A minibinder for GpW

The target is the GpW protein from Paracoccus chinensis: MALSYDEEVELRAAIPALRLAIVSGTLRVTYDGKTVEYRSIAEMKEALRYAEDTLGRPARPSAIRFTSSKGF

Our starting design is a 93-residue minibinder: SRAEEFKERAKELAKENAENFVVAALSALELFAKDADGEEEIELTITAIDKKRGKKRTITVVLNKLSKKEIELVVNALNEVFGEDATFTAKKQ

Backbone model:
Amino acid sequence: MALSYDEEVELRAAIPALRLAIVSGTLRVTYDGKTVEYRSIAEMKEALRYAEDTLGRPARPSAIRFTSSKGF
Amino acid sequence: SRAEEFKERAKELAKENAENFVVAALSALELFAKDADGEEEIELTITAIDKKRGKKRTITVVLNKLSKKEIELVVNALNEVFGEDATFTAKKQ
Repeated sequence: MALSYDEEVELRAAIPALRLAIVSGTLRVTYDGKTVEYRSIAEMKEALRYAEDTLGRPARPSAIRFTSSKGF
Repeated sequence: SRAEEFKERAKELAKENAENFVVAALSALELFAKDADGEEEIELTITAIDKKRGKKRTITVVLNKLSKKEIELVVNALNEVFGEDATFTAKKQ
């Protein structure tokens, strides 16, 4: 499933917002008038992992490295 | 001091995130909140206007363990660092 431009922008902001909430010990995040309330810190950490994986996911990350010589 | 350290970190993050001041501001706040050692739980509402796009963005955060002076320092630093892109105000909720 491809991310829209707006979804990508929101997802990029979600990472620091979730990190701040986790560090502050709160289960409620409000951003741009949207409020999400989580049931636990574990749920927030899963949301953070999802956002990081979605944005940090390399497009076919192994292909270029495997074409390099073995002797970097 | 903590206030000067926060300001310098916010400046660094502003440079790294020139296209998205919300990311930079939230990242700076996260770093500041890690070192908080106060007793108060305060919801800080940051209202910011994206001056380049004319969009209003509102950030509401809970900052535990901060004094009233520390909140003022944080808001003043955010306005100093990001003042061309946004204006920040704080309101206890």

The structures and binding effects we discuss may be plausible, but all are computed and none is measured.

Variant 1. We begin with L29F+K34I in the binder's second helix, where L29 rests against target L20 and K34 against target V23. The pair is predicted to be harmful. The model cannot place this variant reliably, so we have no new contacts to inspect, and the starting design remains our baseline.

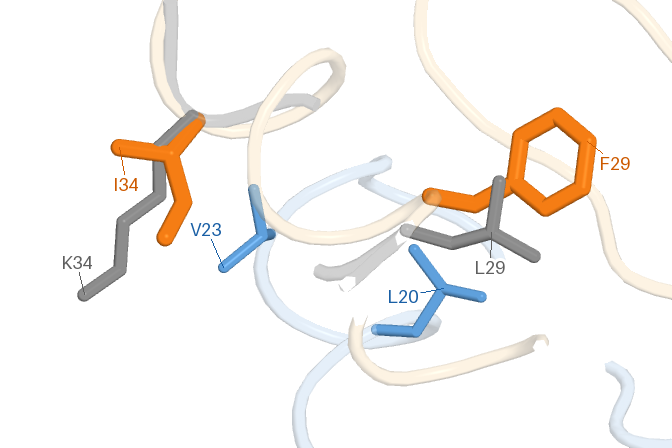
L29F+K34I overlaid on the baseline's pose near target L20 and V23, with old side chains in gray, new ones in orange and target residues in blue. These views use one predicted model apiece and draw its polar contacts as dashes; the text counts only contacts that most of the models share.

Variant 2. Next comes E43L+V62A. E43, in the binder's first strand, has no consistent partner on the target, while V62, in the second, touches target T26. This variant ranks lower, and its position is uncertain. Alanine may cover T26 less well, though removing the charge at 43 could also matter.

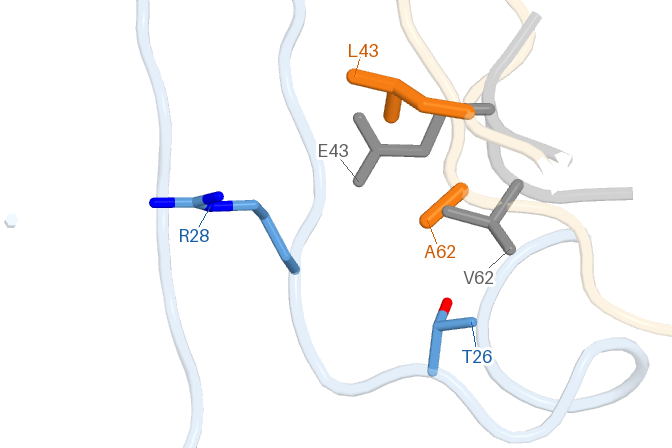
E43L+V62A, shown with target T26 and R28.

Variant 3. Now take K34L+V62N+L63V, replacing residues that meet target V23, T26 and L20, respectively. By the model, the result is less likely to bind, and no clear arrangement emerges. Perhaps the shorter valine cannot reach L20, but three contacts are altered together.

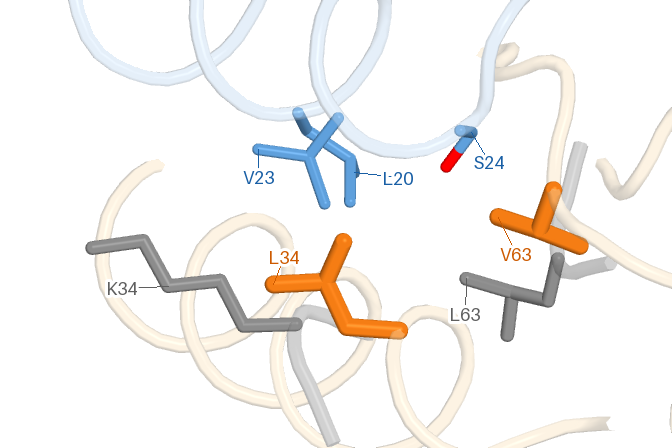
K34L and L63V overlaid on the baseline's pose beside target L20, V23 and S24.

Variant 4. Consider A18P+V22I+A33L. Binder A18 lies in a loop and makes no lasting target contact. In the second helix, V22 grazes target A13 and Y31, and A33 grazes L20, V23 and S24. The combination ranks higher and becomes the baseline. The new residues still touch little: I22 brushes target A13 and P16, L33 keeps the same neighbours, and P18 has none. Elsewhere, binder L26, I59 and V61 gain contacts with target L20, A13 and A21, respectively, while E30 leaves R19 and L20. The nonpolar face may be settling into a better fit.

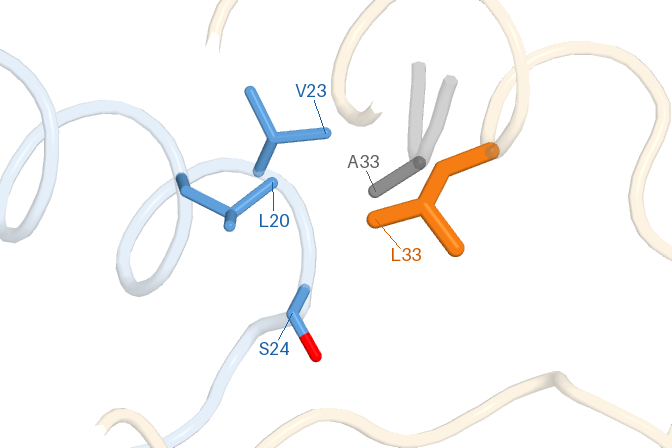
A33L next to target L20, V23 and S24.

Variant 5. We turn to V61L+N64P. Binder V61 sits against target A17 and A21, and N64, in the loop after the second strand, hydrogen-bonds to the backbone of target S24. The variant is far inferior by the score, with no dependable placement. Proline has neither asparagine's side-chain amide nor a backbone NH, so a lost hydrogen bond is a plausible cause.

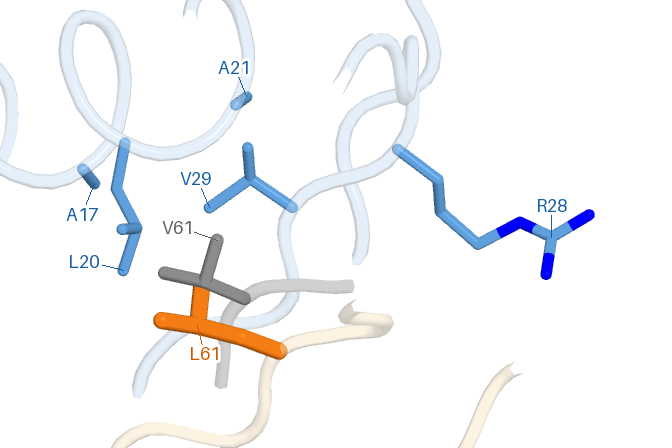
V61L among target A17, L20, A21, R28 and V29.

Variant 6. Here is a single swap, V23A, at a helix position that currently touches target P16. It is predicted to be harmful, and the model loses confidence in the complex. In this baseline, valine's two methyl groups may supply useful contact with the proline ring.

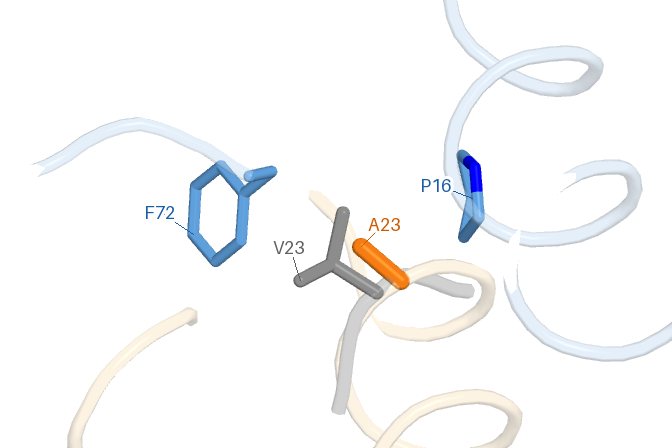
V23A overlaid on the baseline's pose, with target P16 and F72.

Variant 7. K52R+R53T+N64D involves two binder loops. K52 and R53 both lie against target Y5, R53 forms a salt bridge with target D6, and N64 bonds to the S24 backbone. This variant ranks much lower and cannot be positioned with confidence. Threonine cannot make the salt bridge, and aspartate's side chain cannot donate a hydrogen bond as asparagine's does. Either loss might contribute.

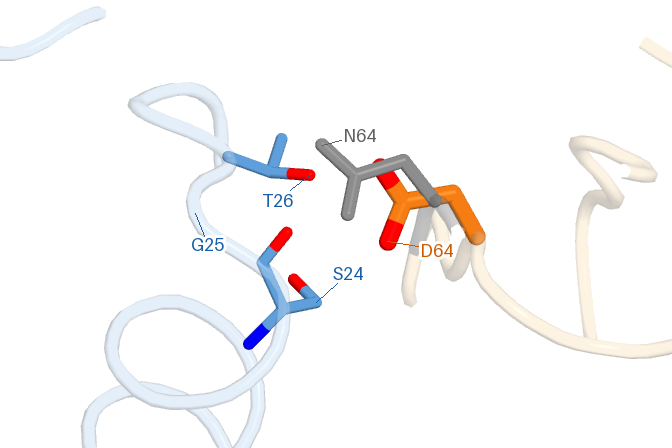
N64D beside target S24, G25 and T26.

Variant 8. In I22A+R53K+N64P, we replace a light contact with target A13 and P16, the arginine that meets Y5 and D6, and the asparagine at S24. The model finds binding far less likely and offers no trustworthy geometry. Lysine preserves the positive charge, so suspicion falls more on the other swaps. Every replacement of N64 so far accompanies a large drop, although never on its own.

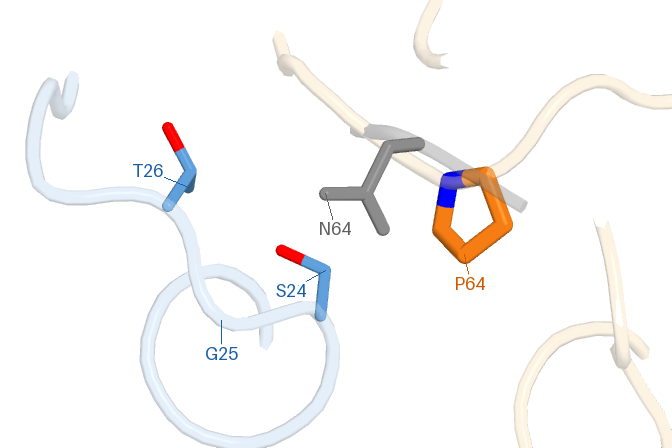
N64P with target S24, G25 and T26.

Variant 9. Next is E30F+L33I+E43G+I59V. In this baseline, binder E30 touches target V23, and L33 skims L20, V23 and S24. E43 forms a salt bridge with target R28, and I59 nestles against A13 and Y31. The set is predicted to be very harmful, leaving the binder's location unresolved. Glycine removes the charge and may loosen the strand, and valine offers less surface than isoleucine, but we cannot separate four effects.

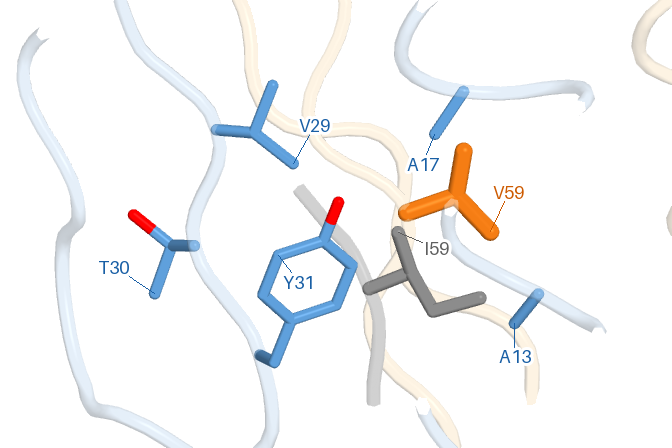
I59V overlaid on the baseline's pose, with target A13, A17, V29, T30 and Y31.

Variant 10. F21P+E39S changes the start of the binder's second helix and a later loop. Neither old residue regularly touches the target. The variant is far superior by the score, and we carry both swaps forward. The new residues also stay out of the interface. Binder V23, E30 and N64 gain contacts with target R12, R19 and S24, respectively, while E30 loses V23, I59 loses A13 and V61 loses A17. These exchanges hardly explain so large a gain. Proline often suits a helix's first turn, so it may help set the binder's shape.

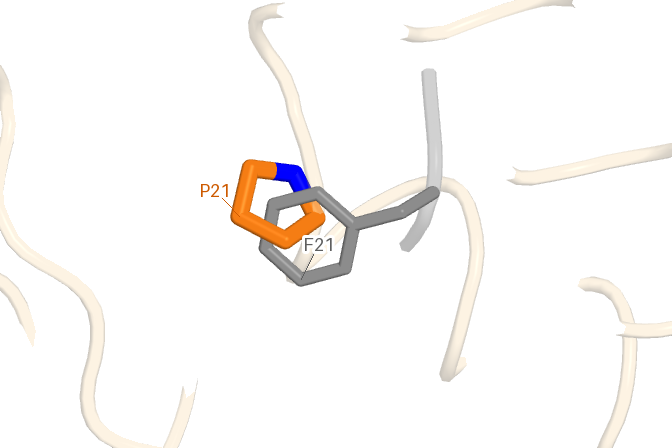
F21P, with no target residue near enough to be drawn.

Variant 11. Now we try E30P alone, replacing the glutamate that lies against target R19. The variant ranks far lower, and the model settles on no convincing complex. Well inside a helix, proline interrupts backbone hydrogen bonding, and here it probably distorts the face presented to the target. It also removes a negative charge near the arginine.

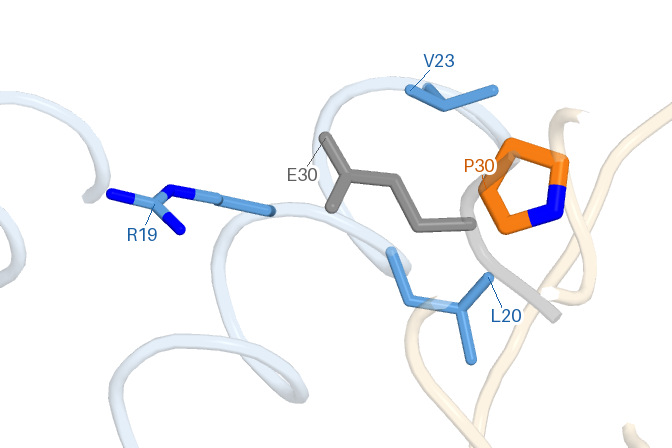
E30P overlaid on the baseline's pose near target R19, L20 and V23.

Variant 12. Take L29W+K56T. Binder L29 meets target L20, while K56, in the second strand, only brushes target D32. By the model, this variant is much less likely to bind, and its placement is unreliable. Tryptophan's double ring may fit poorly beside L20, or the positive charge near D32 may be missed.

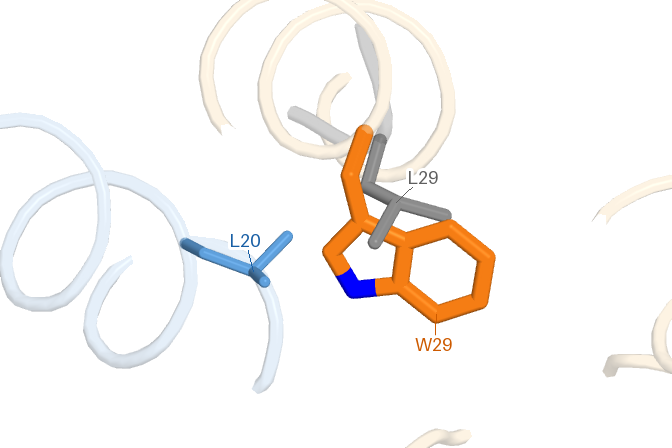
L29W overlaid on the baseline's pose next to target L20.

Variant 13. E30Q+V61R changes the binder residues touching target R19 and L20, respectively. The pair is predicted to be strongly harmful, and no credible binding arrangement appears. Arginine brings a long, charged side chain to a nonpolar patch, where burial would be costly. Glutamine's lack of charge beside R19 could add to that.

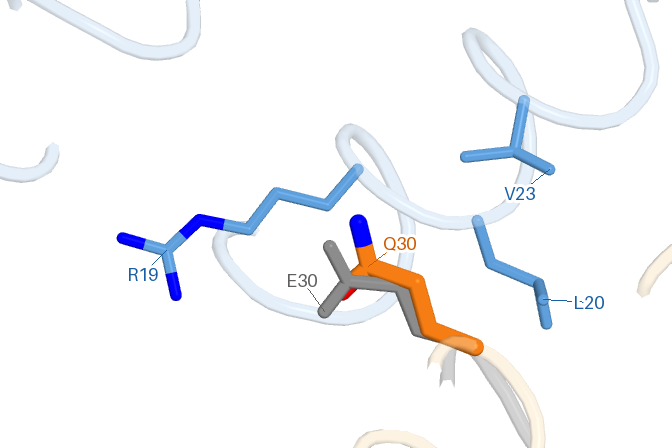
E30Q overlaid on the baseline's pose, with target R19, L20 and V23.

Variant 14. We come to E19D+V23A+I42F+V61L. Binder E19, in a loop, and I42, in the first strand, have no persistent target partners. V23 now touches target R12, and V61 touches L20. This combination is superior by the score and takes over as the baseline. D19 grazes target Y5, A23 meets A13, L61 keeps L20, and F42 stays clear. Binder N20 gains a hydrogen bond to the target V9 backbone, and V62 a backbone hydrogen bond to T26, although D50 comes close to the like-charged target D6. The added bonds may explain the gain. Notice that V23A and V61L both appeared in lower-ranking variants earlier, so their effects may depend on the surrounding sequence.

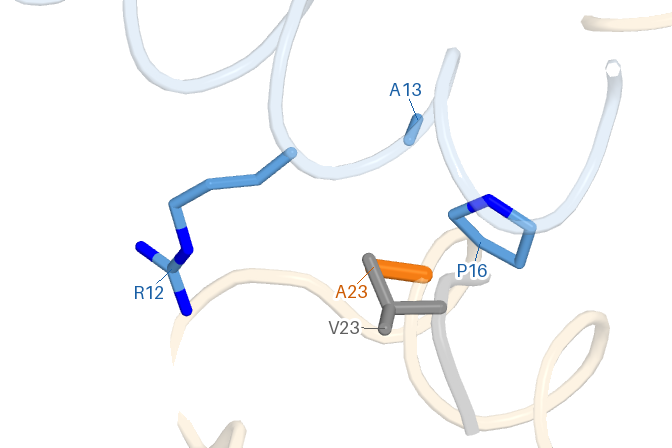
V23A beside target R12, A13 and P16.

Variant 15. S27A removes a hydroxyl from a binder helix residue that just reaches target P16. The variant ranks much lower. A27 makes no sustained contact, binder N20 loses its bond to target V9, and both L26 and E30 lose target L20. New contacts appear between binder E30 and target V23, L61 and A17, and R57 and D32, the last a salt bridge. Serine may help hold the helix in position, despite touching so little itself.

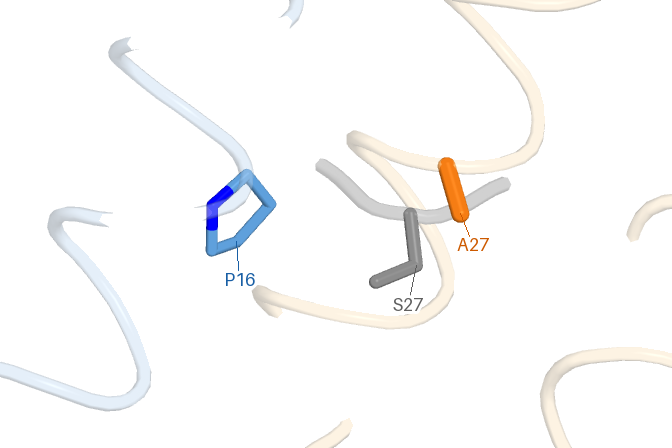
S27A next to target P16.

Variant 16. E41D shortens an acidic residue in a binder loop that lightly touches target T26. The swap is predicted to be harmless, ranking about level, and we keep the existing baseline. D41 gives up that contact, and binder R57 gains a salt bridge with target D32. The extra reach of glutamate seems to matter little here.

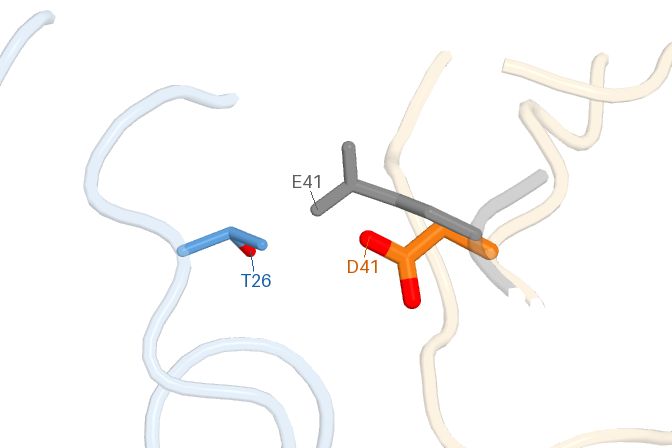
E41D near target T26.

Variant 17. L26F+L33I+L63D replaces three binder leucines that all touch target L20, with L26 also covering P16 and A17. The result is far inferior by the score, and the model cannot say where it sits. Aspartate puts a charge against a hydrophobic side chain, a likely penalty, though the changed shapes at 26 and 33 may contribute too.

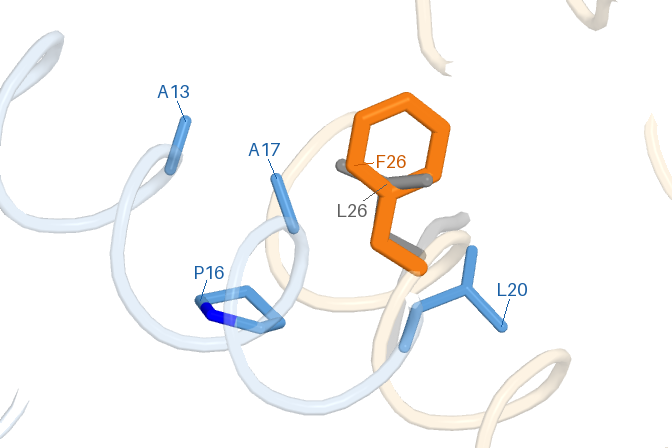
L26F facing target A13, P16, A17 and L20.

Variant 18. Consider I22V+K56G+R57Q. Binder I22 rests on target A13, K56 skims D32, and R57 forms a salt bridge with D6 while lying against V9. The model rates binding as much less likely. V22 loses its contact, G56 still grazes D32, and Q57 only brushes target E10, A13 and D32. Binder D50 moves away from target Y5 and D6, and I59 loses V29. Binder K55 picks up a salt bridge with D6 and L33 reaches V23, but these apparently cannot offset the lost packing and perhaps a more flexible strand.

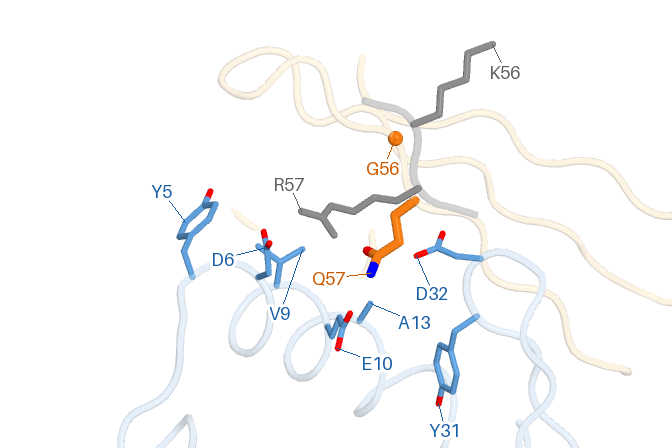
K56G and R57Q with target Y5, D6, V9, E10, A13, Y31 and D32.

Variant 19. L29Y replaces the helix leucine that lies against target L20. It is predicted to be helpful, and we keep it. Y29 retains L20, binder L61 shifts from L20 to target A17 and V29, and N64 adds a hydrogen bond to S24. Tyrosine may cover L20 in a way that lets the neighbouring strand sit better. Phenylalanine and tryptophan here came with other swaps on other baselines, so their lower rankings cannot be pinned on the rings.

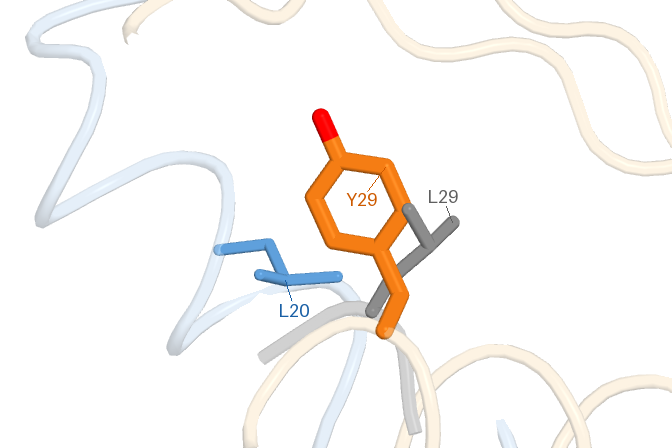
L29Y against target L20.

That gives us the best design overall, carrying A18P+E19D+F21P+V22I+V23A+L29Y+A33L+E39S+I42F+V61L. It ranks far higher than the start, and its interface is predicted with confidence.

Its sequence is: SRAEEFKERAKELAKENPDNPIAAALSAYELFLKDADGSEEFELTITAIDKKRGKKRTITLVLNKLSKKEIELVVNALNEVFGEDATFTAKKQ

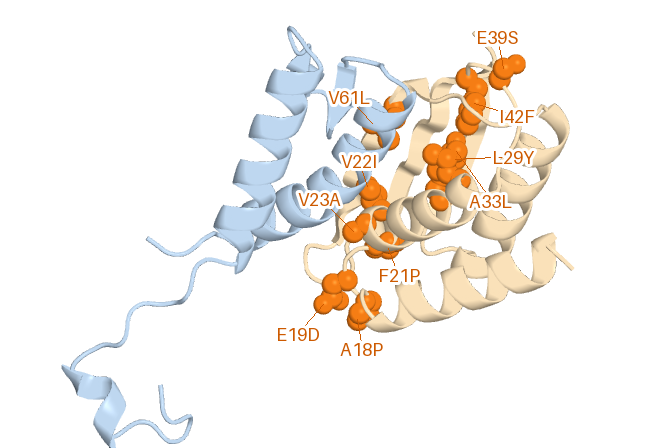
The whole final complex, with the target in pale blue, the binder in pale orange and side chains that differ from the start as orange spheres.

So what does this target want? The predictions favor a largely nonpolar cover over target A13, P16, A17 and especially L20. Binder I22, L26, Y29 and L63 provide it, with E30 lying against target R19 and L20. Alongside, binder I59 and L61 supply aliphatic side chains for target V29, Y31 and A17. That same strand pairs with the target through backbone hydrogen bonds, T58 to D32 and T60 to T30, while V62 bonds to and rests against T26.

Around this core, the model favors hydrogen-bonding asparagines at binder 64, for target S24, and 20, for the V9 backbone. It also favors long basic side chains: binder R53 and R57 pair with target D6, K52 and R53 lie against Y5, and K65 meets V23. Binder D50 adds a hydrogen bond to Y5.

The predictions argue against proline at binder 30 and against trading S27 for alanine. Less directly, since the swaps come in groups, they discourage charges at 61 or 63, replacing N64, and removing the positive charge at 53 or 57. Finally, the step that brings in P21 and S39 suggests that residues outside the interface can strongly affect predicted binding.